# Designing a minibinder for a CheW-like protein

The target is a CheW-like domain-containing protein from Eubacteriales.

Target sequence: MKEVVTFFLSGKEYGADVSEIQGIENYVEYAKEPGLSDGFLGIVSIRDEWVPLLNLKKKLVLPPVPVTGETKYLVFQLPQGKAAVLVDGVSNIIQADGDEIQDFPALVHTKKTAYADFVVNHKGRLILSINPGSLLTKEEWQEVDKVLKSKSEESNEE

Starting binder: EEEYELEILEAEKIQEYKEGDDYAYQFEIVARKEDGEEIEFIVDVIKIDGNYAVLISIEDDDFDPSEKLVDEILELVKEYIEQ

The predicted pose of the binder on its target:
């Protein structure tokens, strides 16, 4: 039994393991950082902490959608640190039985596609669950970490 | 006047997992942009109980996808799978 939060990206439903989600936050304007690769939209301040904002739609070849009152941040707790993903809306939290979950075999996972985690077959819907920790290289994480430390030092000034 | 920004050059199944009628396939698709530059898409196609899920990914950040292109990629990989 696995808890899966579902969300929309460009009209399509995706999922994530709830155990990897630290929180869901309403949209607030994020800061664009020119020194970050295009794997990032920027950084965003969530509960007084700067968090990298991943460009999930870019990586998934999905068209942009305007921000609305349904736009949310999903904040993931990853081994490298916190990261946020901008989603068009959050739908449900589902309880997926073991029979509803198909892990991706190692044969499907490569360096280029290691961000798909598992598939939920729930009531006739196939929901791809995403692991955003695989979207960034070690170099990209190091790059954004420098930006986050710089921002943290600025806010610590008296 | 119905022209596309990309020309699909090739599609290759680079990984597969199959169990009966269910499958998870991974394709590498090479396409040419209007300026002649080639780009690669990785497409994961999953079929379970007659339902499809598709994940398309790209590392080239100069390209902005359209829904029409996504539909074309899906149709191409479906034909490839059905042959």
């Amino acid at each position: 039994m696995k808890e899966v939060v579902t969300f929309f990206l460009s009209g399509k439903e995706y999922g994530a393991d709830v155990s990897e989600i630290q929180g869901i936050e309403n949209y607030v304007e994020y800061a664009k950082e020119p020194g970050l690769s295009d794997g990032f939209l920027g950084i965003v301040s969530i509960r007084d902490e700067w968090v990298p904002l991943l460009n999930l739609k870019k990586k998934l070849v999905l068209p942009p959608v305007p921000v609305t009152g349904e736009t949310k941040y999903l904040v993931f707790q990853l081994p490298q640190g916190k990261a946020a993903v901008l989603v068009d809306g959050v739908s449900n939290i589902i309880q997926a039985d073991g029979d509803e979950i198909q892990d991706f075999p190692a044969l499907v996972h490569t360096k280029k596609t290691a961000y798909a985690d598992f598939v939920v077959n729930h009531k006739g819907r196939l929901i791809l669950s995403i692991n955003p920790g695989s979207l960034l290289t070690k170099e990209e994480w190091q790059e954004v970490d420098k930006v986050l430390k710089s921002k943290s030092e600025e806010s610590n000034e008296e | 006047e119905e022209e596309y920004e990309l020309e699909i050059l090739e599609a290759e199944k680079i990984q597969e997992y199959k169990e009966g009628d269910d499958y998870a396939y991974q394709f590498e698709i090479v396409a040419r942009k209007e300026d002649g530059e080639e780009i690669e898409f990785i497409v994961d196609v999953i079929k379970i109980d007659g339902n499809y899920a598709v994940l398309i990914s790209i590392e080239d950040d100069d390209f902005d996808p359209s829904e029409k292109l996504v539909d074309e990629i899906l149709e191409l990989v479906k034909e490839y799978i059905e042959q």

All structures and binding effects described here come from computation, not from experiment.

## Round 1: E3P+I46L

Q: The binder's E3 has no lasting contact with the target, while its I46, on strand 3, lies against target F104 and V119. What does E3P+I46L do?

A: It ranks worse, and the starting design remains the parent sequence. The model finds no reliable binding arrangement. Leucine branches differently from isoleucine and may fit this hydrophobic patch less well, but the proline could also be responsible.

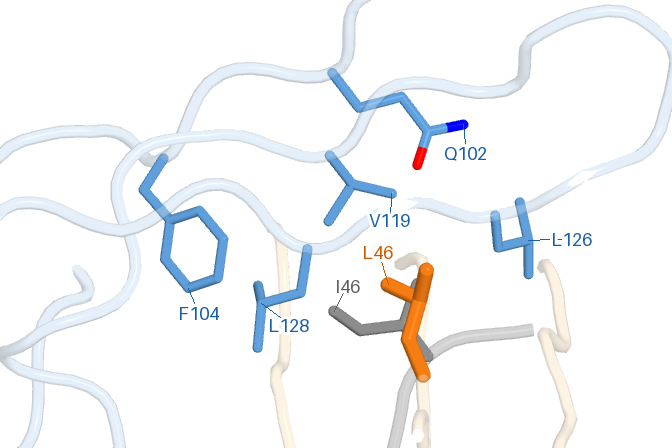
I46L near target F104 and V119, with the old side chain in gray, the new one in orange and target residues in blue. Throughout, dashed lines are the polar contacts of just the one model drawn; only those that persist from model to model count as bonds in the text.

## Round 2: S57A

Q: Binder S57, on strand 4, rests against target Y115 and hydrogen-bonds to it. How does alanine compare?

A: Predicted binding is weaker, so serine stays. The variant cannot be placed with confidence. Alanine lacks the hydroxyl, which suggests that a polar group is useful here.

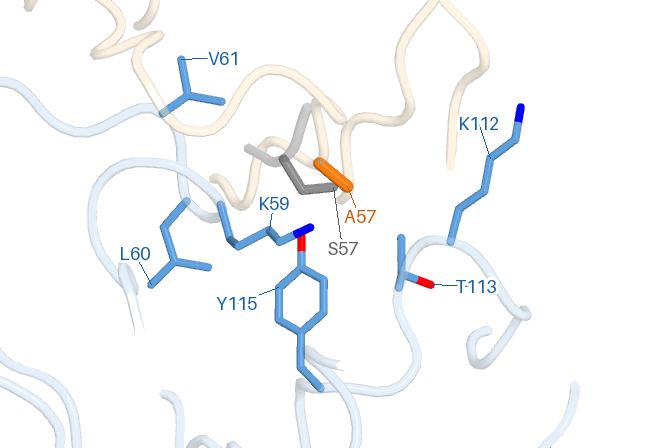
S57A with target K112, T113 and Y115.

## Round 3: Q15K+Y17E+D22N

Q: On binder strand 1, Q15 touches target V108 and Y17 touches target P105; binder D22, on strand 2, has no steady partner. What happens when all three change?

A: The variant comes out far ahead in the prediction and becomes the parent sequence. Binder K15 and E17 both lie against target L107, E17 hydrogen-bonds to its backbone, and binder N22 hydrogen-bonds to target Q102.

Elsewhere, binder A24 meets target P105 and L107, and binder N51 bonds to the backbone of target G124. Binder E40 and I42 lose target K112, and binder F41 loses target V61. A closer hold on the loop around target L107 may outweigh these losses, though no single mutation can be credited.

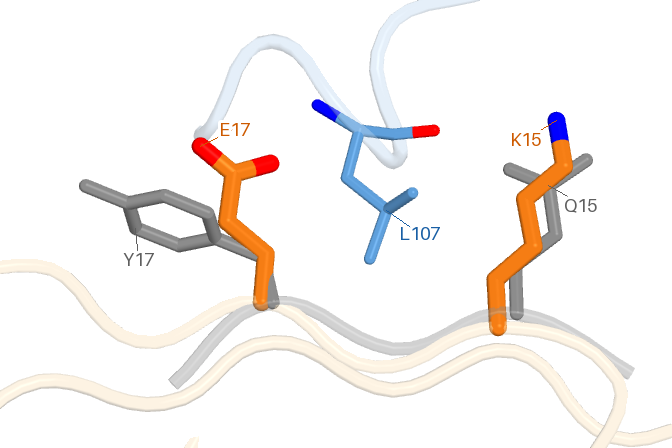
Q15K and Y17E beside target L107.

## Round 4: D44K+A53L+V54I

Q: Binder D44, on strand 3, touches target V108. On strand 4, A53 sits against target L126 and L128, and V54 grazes that same L128. How do these three mutations fare?

A: They rank far worse and are dropped. The binder settles in a different position, with K44 hydrogen-bonding to target T110 and the backbone of L107. Binder L53 only brushes target L128, I54 has no stable contact, and N51 loses its bond to target G124. The new bonds may come at the cost of strand 4's fit, but the three effects cannot be separated.

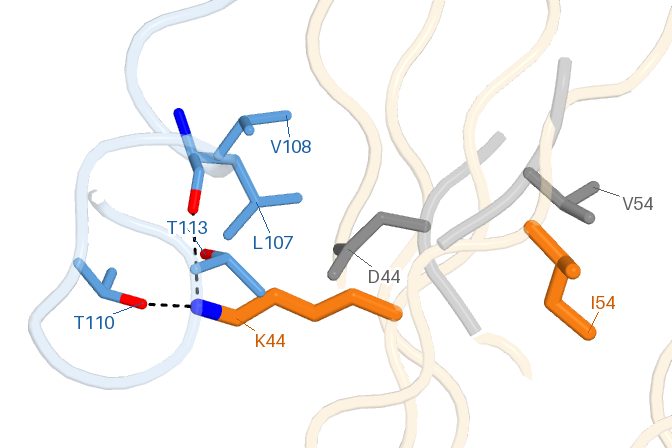
D44K and V54I with target L107, V108, T110 and T113.

## Round 5: N22D+S66T+E67Q

Q: Binder N22 hydrogen-bonds to target Q102. Binder S66, in a loop, skims target P63, and E67, on the helix, leans on it. What follows from changing all three?

A: Predicted binding is much weaker, and the parent sequence stands. No dependable complex emerges. Returning to aspartate removes a hydrogen-bond donor and adds a charge near target Q102, which may hurt, as may either mutation near target P63.

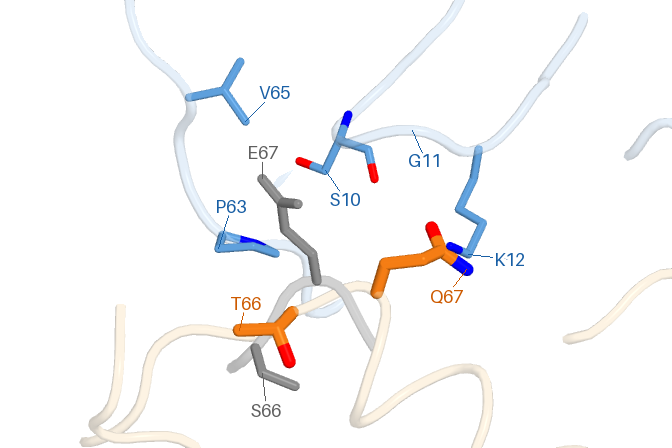
E67Q and S66T with target K12, P63 and V65.

## Round 6: L55G

Q: Binder L55, on strand 4, contacts target T113 and L128. What is the effect of glycine?

A: L55G is predicted to destabilize the complex greatly and is discarded. The model cannot settle on a binding mode. Removing the side chain probably leaves a gap in the hydrophobic interface, and glycine also tends to loosen a strand.

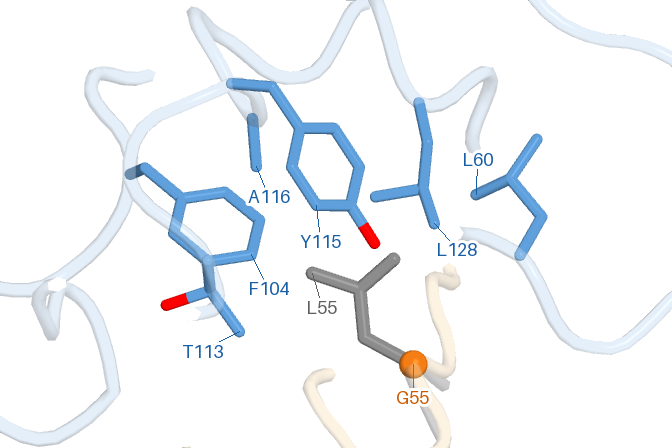
L55G among target F104, T113 and L128.

## Round 7: D71E

Q: Binder D71, on the helix, forms a salt bridge with target K12. How does glutamate perform?

A: It falls far behind in the prediction, so aspartate is kept. The variant has no trustworthy placement. Glutamate has the same charge and one more methylene, so reach may matter, but the contacts do not explain so large a loss.

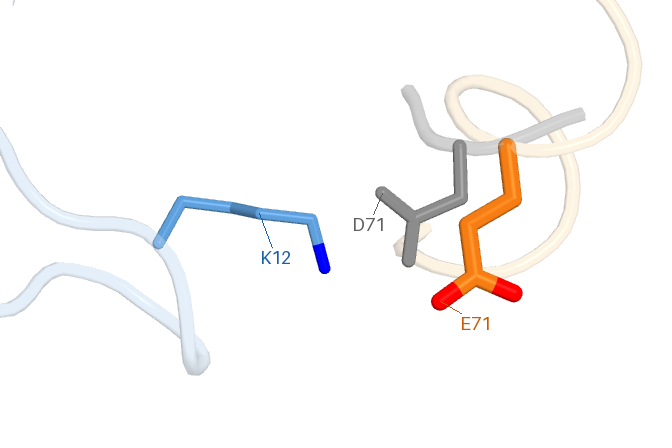
D71E and target K12.

## Round 8: I46V+E67Y

Q: Binder I46 now touches target F104, P105 and V108, and binder E67 touches target P63. What do valine and tyrosine bring?

A: The pair ranks far worse, leaving the parent sequence unchanged. How it would bind is uncertain. Valine may underfill the hydrophobic patch, or tyrosine may be awkward beside target P63. Together with round 1, this hints at a preference for isoleucine at binder position 46, though neither round tests it alone.

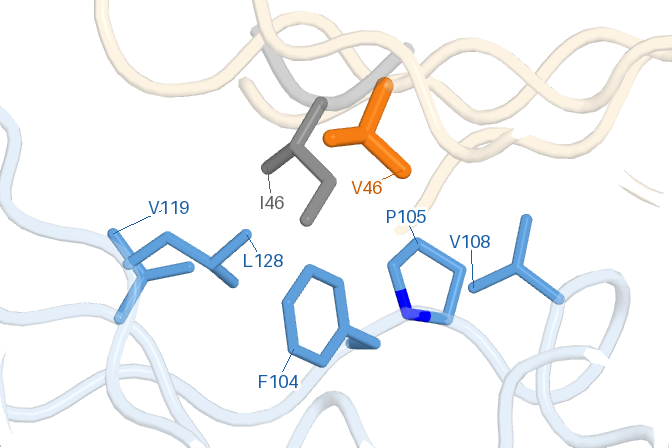
I46V with target F104, P105 and V108.

## Round 9: D44N

Q: Binder D44 lies against target V108. What if it becomes its neutral counterpart, asparagine?

A: Predicted binding weakens sharply, and D44 is retained. No convincing arrangement is found. The two side chains are similar in size, which points to the carboxylate, although contact with a valine does not explain why charge would matter.

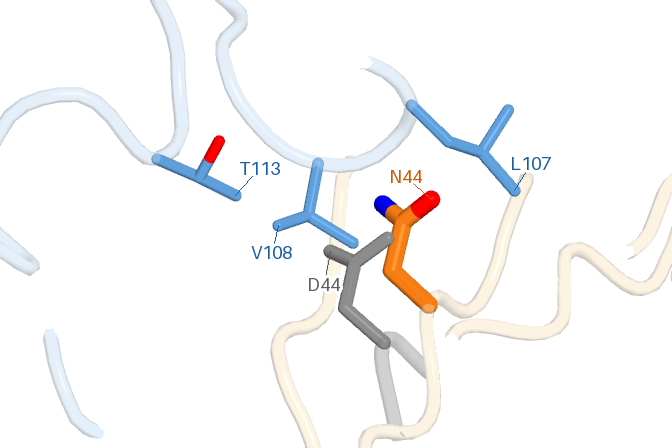
D44N near target L107, V108 and T113.

## Round 10: D44G+A53K+L55V

Q: Binder D44 meets target V108, A53 meets target L126 and L128, and L55 meets target T113 and L128. How does this combination rank?

A: Far worse, and it is not carried forward. Binder G44 scarcely reaches target V108, and K53 only grazes target E13, Y14, L126 and L128. Binder V55 touches target F104 and T113 but no longer L128.

Binder Q26 gains a bond to the backbone of target L107, while E17 loses its own and E59 loses a salt bridge to target K112. Thinner packing and a charge beside the target's leucines are plausible causes.

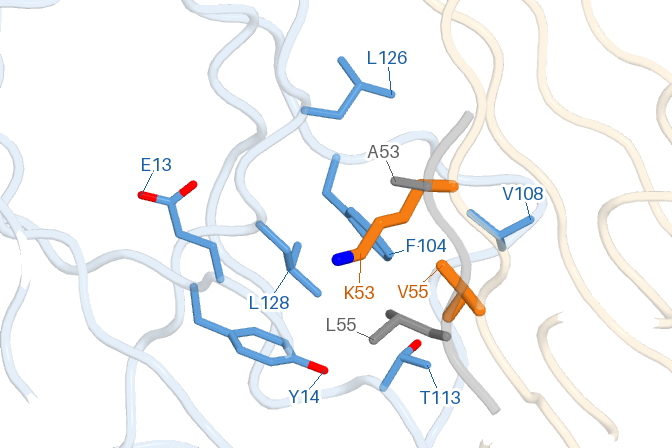
L55V and A53K with target F104, T113, L126 and L128.

## Round 11: N51Q+S66T

Q: Binder N51, on strand 4, hydrogen-bonds to the backbone of target G124 and rests on target L126; binder S66 lightly touches target P63. What does adding a carbon to each do?

A: The variant comes out far behind in the prediction and is set aside. Binder T66 still brushes target P63, and Q51 keeps target L126 but loses the hydrogen bond. Binder E17 loses its bond to target L107, and binder F63 and P65 lose target V61 and P63, respectively. The longer amide may overshoot the backbone, though S66T could contribute.

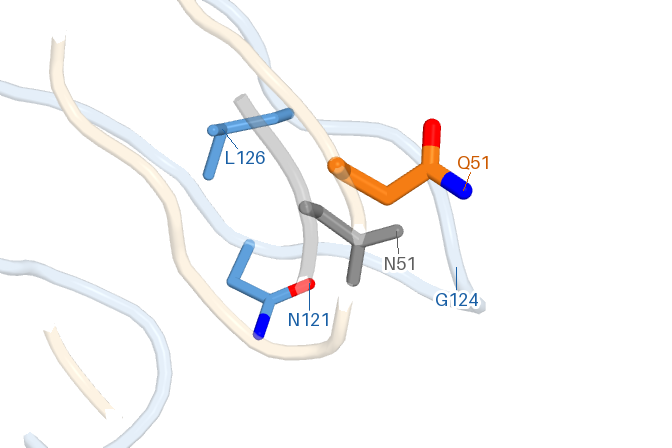
N51Q with target N121, G124 and L126.

## Round 12: A53F

Q: Binder A53 faces target L126 and L128. How does phenylalanine do there?

A: A53F is predicted to destabilize the complex severely, and the parent sequence is kept. The model gives no clear bound structure. The surface is hydrophobic, so the likely problem is the bulk and rigidity of the ring.

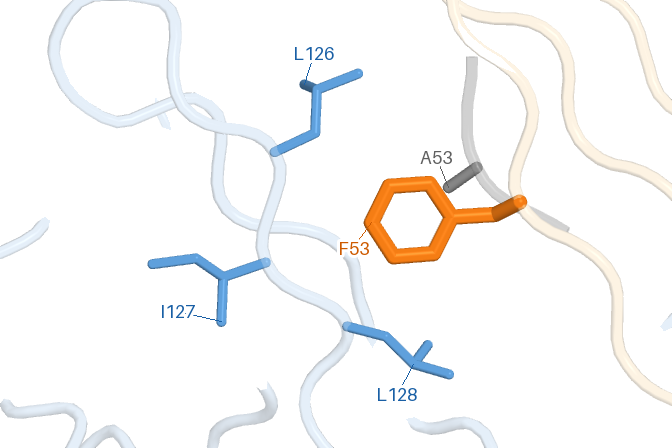
A53F beside target L126, I127 and L128.

## Round 13: A24R+Y25R

Q: On binder strand 2, A24 nestles against target P105 and L107, and Y25 has faint contact with target L107 and V108. What comes of two arginines?

A: Predicted binding is far weaker, and neither is adopted. The binder's position becomes uncertain. Long, charged side chains probably suit this nonpolar loop poorly, and losing the tyrosine might also disturb the binder's fold.

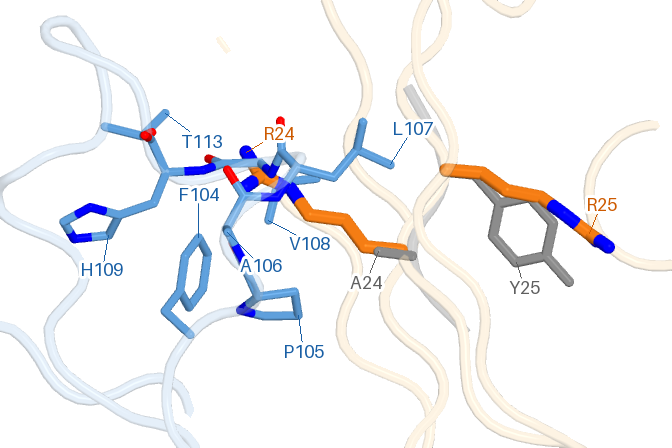
A24R and Y25R along target P105, L107 and V108.

## Round 14: D44N+E67Q+L69A

Q: Binder D44 contacts target V108, while on the helix E67 contacts target P63 and L69 just reaches target V61. What is the result of mutating them together?

A: The design ranks far worse, with no reliable complex, and is dropped. D44N alone causes a large setback in round 9 and could account for this one, so little is learned about the helix mutations.

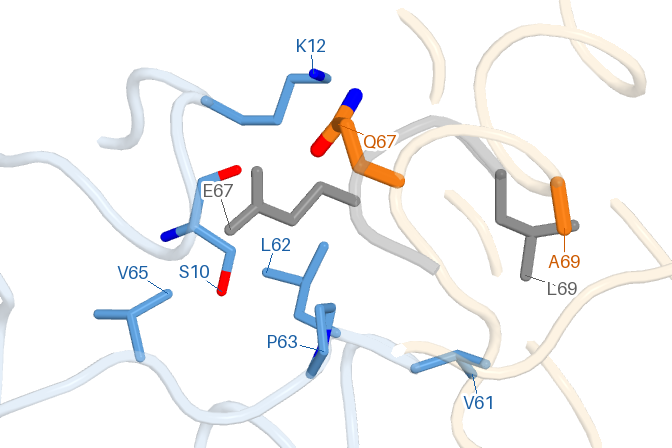
E67Q and L69A with target V61, L62 and P63.

## Round 15: E17Y+L55A

Q: Binder E17 touches target L107 and bonds to its backbone, and binder L55 lies against target T113 and L128. How does E17Y+L55A compare?

A: It trails far behind in the prediction, so both parent residues stay. The model cannot dock it convincingly. As with glycine and valine, a smaller side chain at binder position 55 may leave too much empty space, though the return to tyrosine could also cost a hydrogen bond.

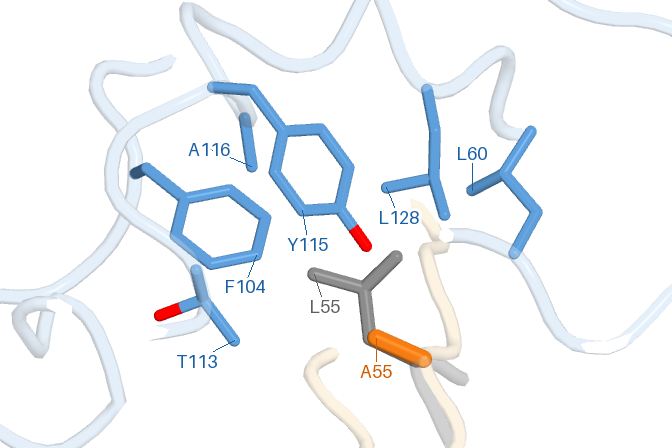
L55A with target F104, T113 and L128.

## Round 16: A53L+D61I

Q: Binder A53 touches target L126 and L128. Binder D61, in a loop, makes a backbone hydrogen bond to target K58 and sits near the like-charged target D38. What do two aliphatic replacements do?

A: They are predicted to stabilize the complex, and the variant becomes the parent sequence. Binder L53 keeps both leucine contacts and reaches target V119. Binder I61 keeps the backbone bond and also lies against target K58. Binder E19, S57 and D64 gain target P105, K112 and P64, respectively, while binder F63 loses target V61.

Fuller hydrophobic packing and relief of charge repulsion may both help, but neither is isolated. A53L also appears in round 4, so its value may depend on the mutations that accompany it.

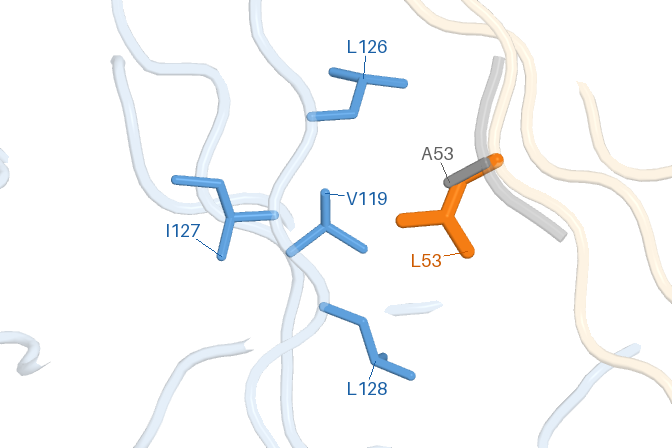
A53L with target V119, L126 and L128.

## Round 17: A24T

Q: Binder A24 sits against target P105 and L107. What does threonine do in its place?

A: Predicted binding is stronger, and A24T is kept. Binder T24 holds both contacts and adds target V108. Binder K15 takes over from E17 in bonding to the backbone of target L107, and binder E19 loses target P105. Threonine is compact and favors strands, and it probably fills the space by this loop without the crowding expected of arginine.

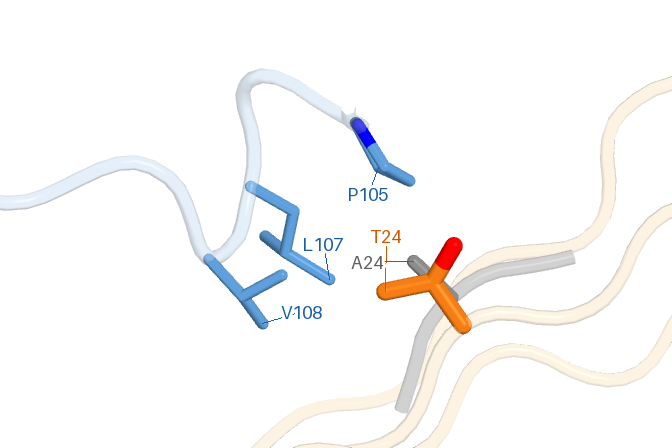
A24T against target P105, L107 and V108.

## The resulting design

The best design carries Q15K+Y17E+D22N+A24T+A53L+D61I. It ranks far better than the start, and its interface is predicted with confidence.

Final binder: EEEYELEILEAEKIKEEKEGDNYTYQFEIVARKEDGEEIEFIVDVIKIDGNYLVLISIEDIDFDPSEKLVDEILELVKEYIEQ

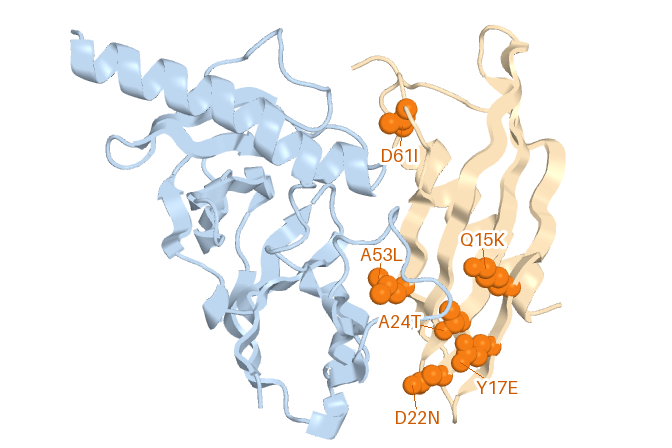
The whole final complex, with the target in pale blue, the binder in pale orange and side chains that differ from the start as orange spheres.

## What this target wants from a binder

The predictions favor aliphatic side chains on binder strands 3 and 4, with I46, I48, L53 and L55 covering the patch formed by target F104, P105, V119, L126 and L128. At the target's P105 to V108 loop, they favor a compact T24, with K15 bonding to the backbone and D44 left as aspartate.

Around this core, the favored design uses the short amides N22 and N51 to bond with target Q102 and G124, D49 to bond with target N121, and E59 to pair with target K112. Binder I56, I58 and P65 cover target V61, and an uncharged I61 lies against target K58.

The single mutations argue against glycine at binder position 55, phenylalanine at 53, and even the modest changes D44N, S57A and D71E. Less certainly, because they come from combined mutations, the predictions disfavor long, charged side chains at binder positions 24 and 53, a longer amide at 51, and replacing I46.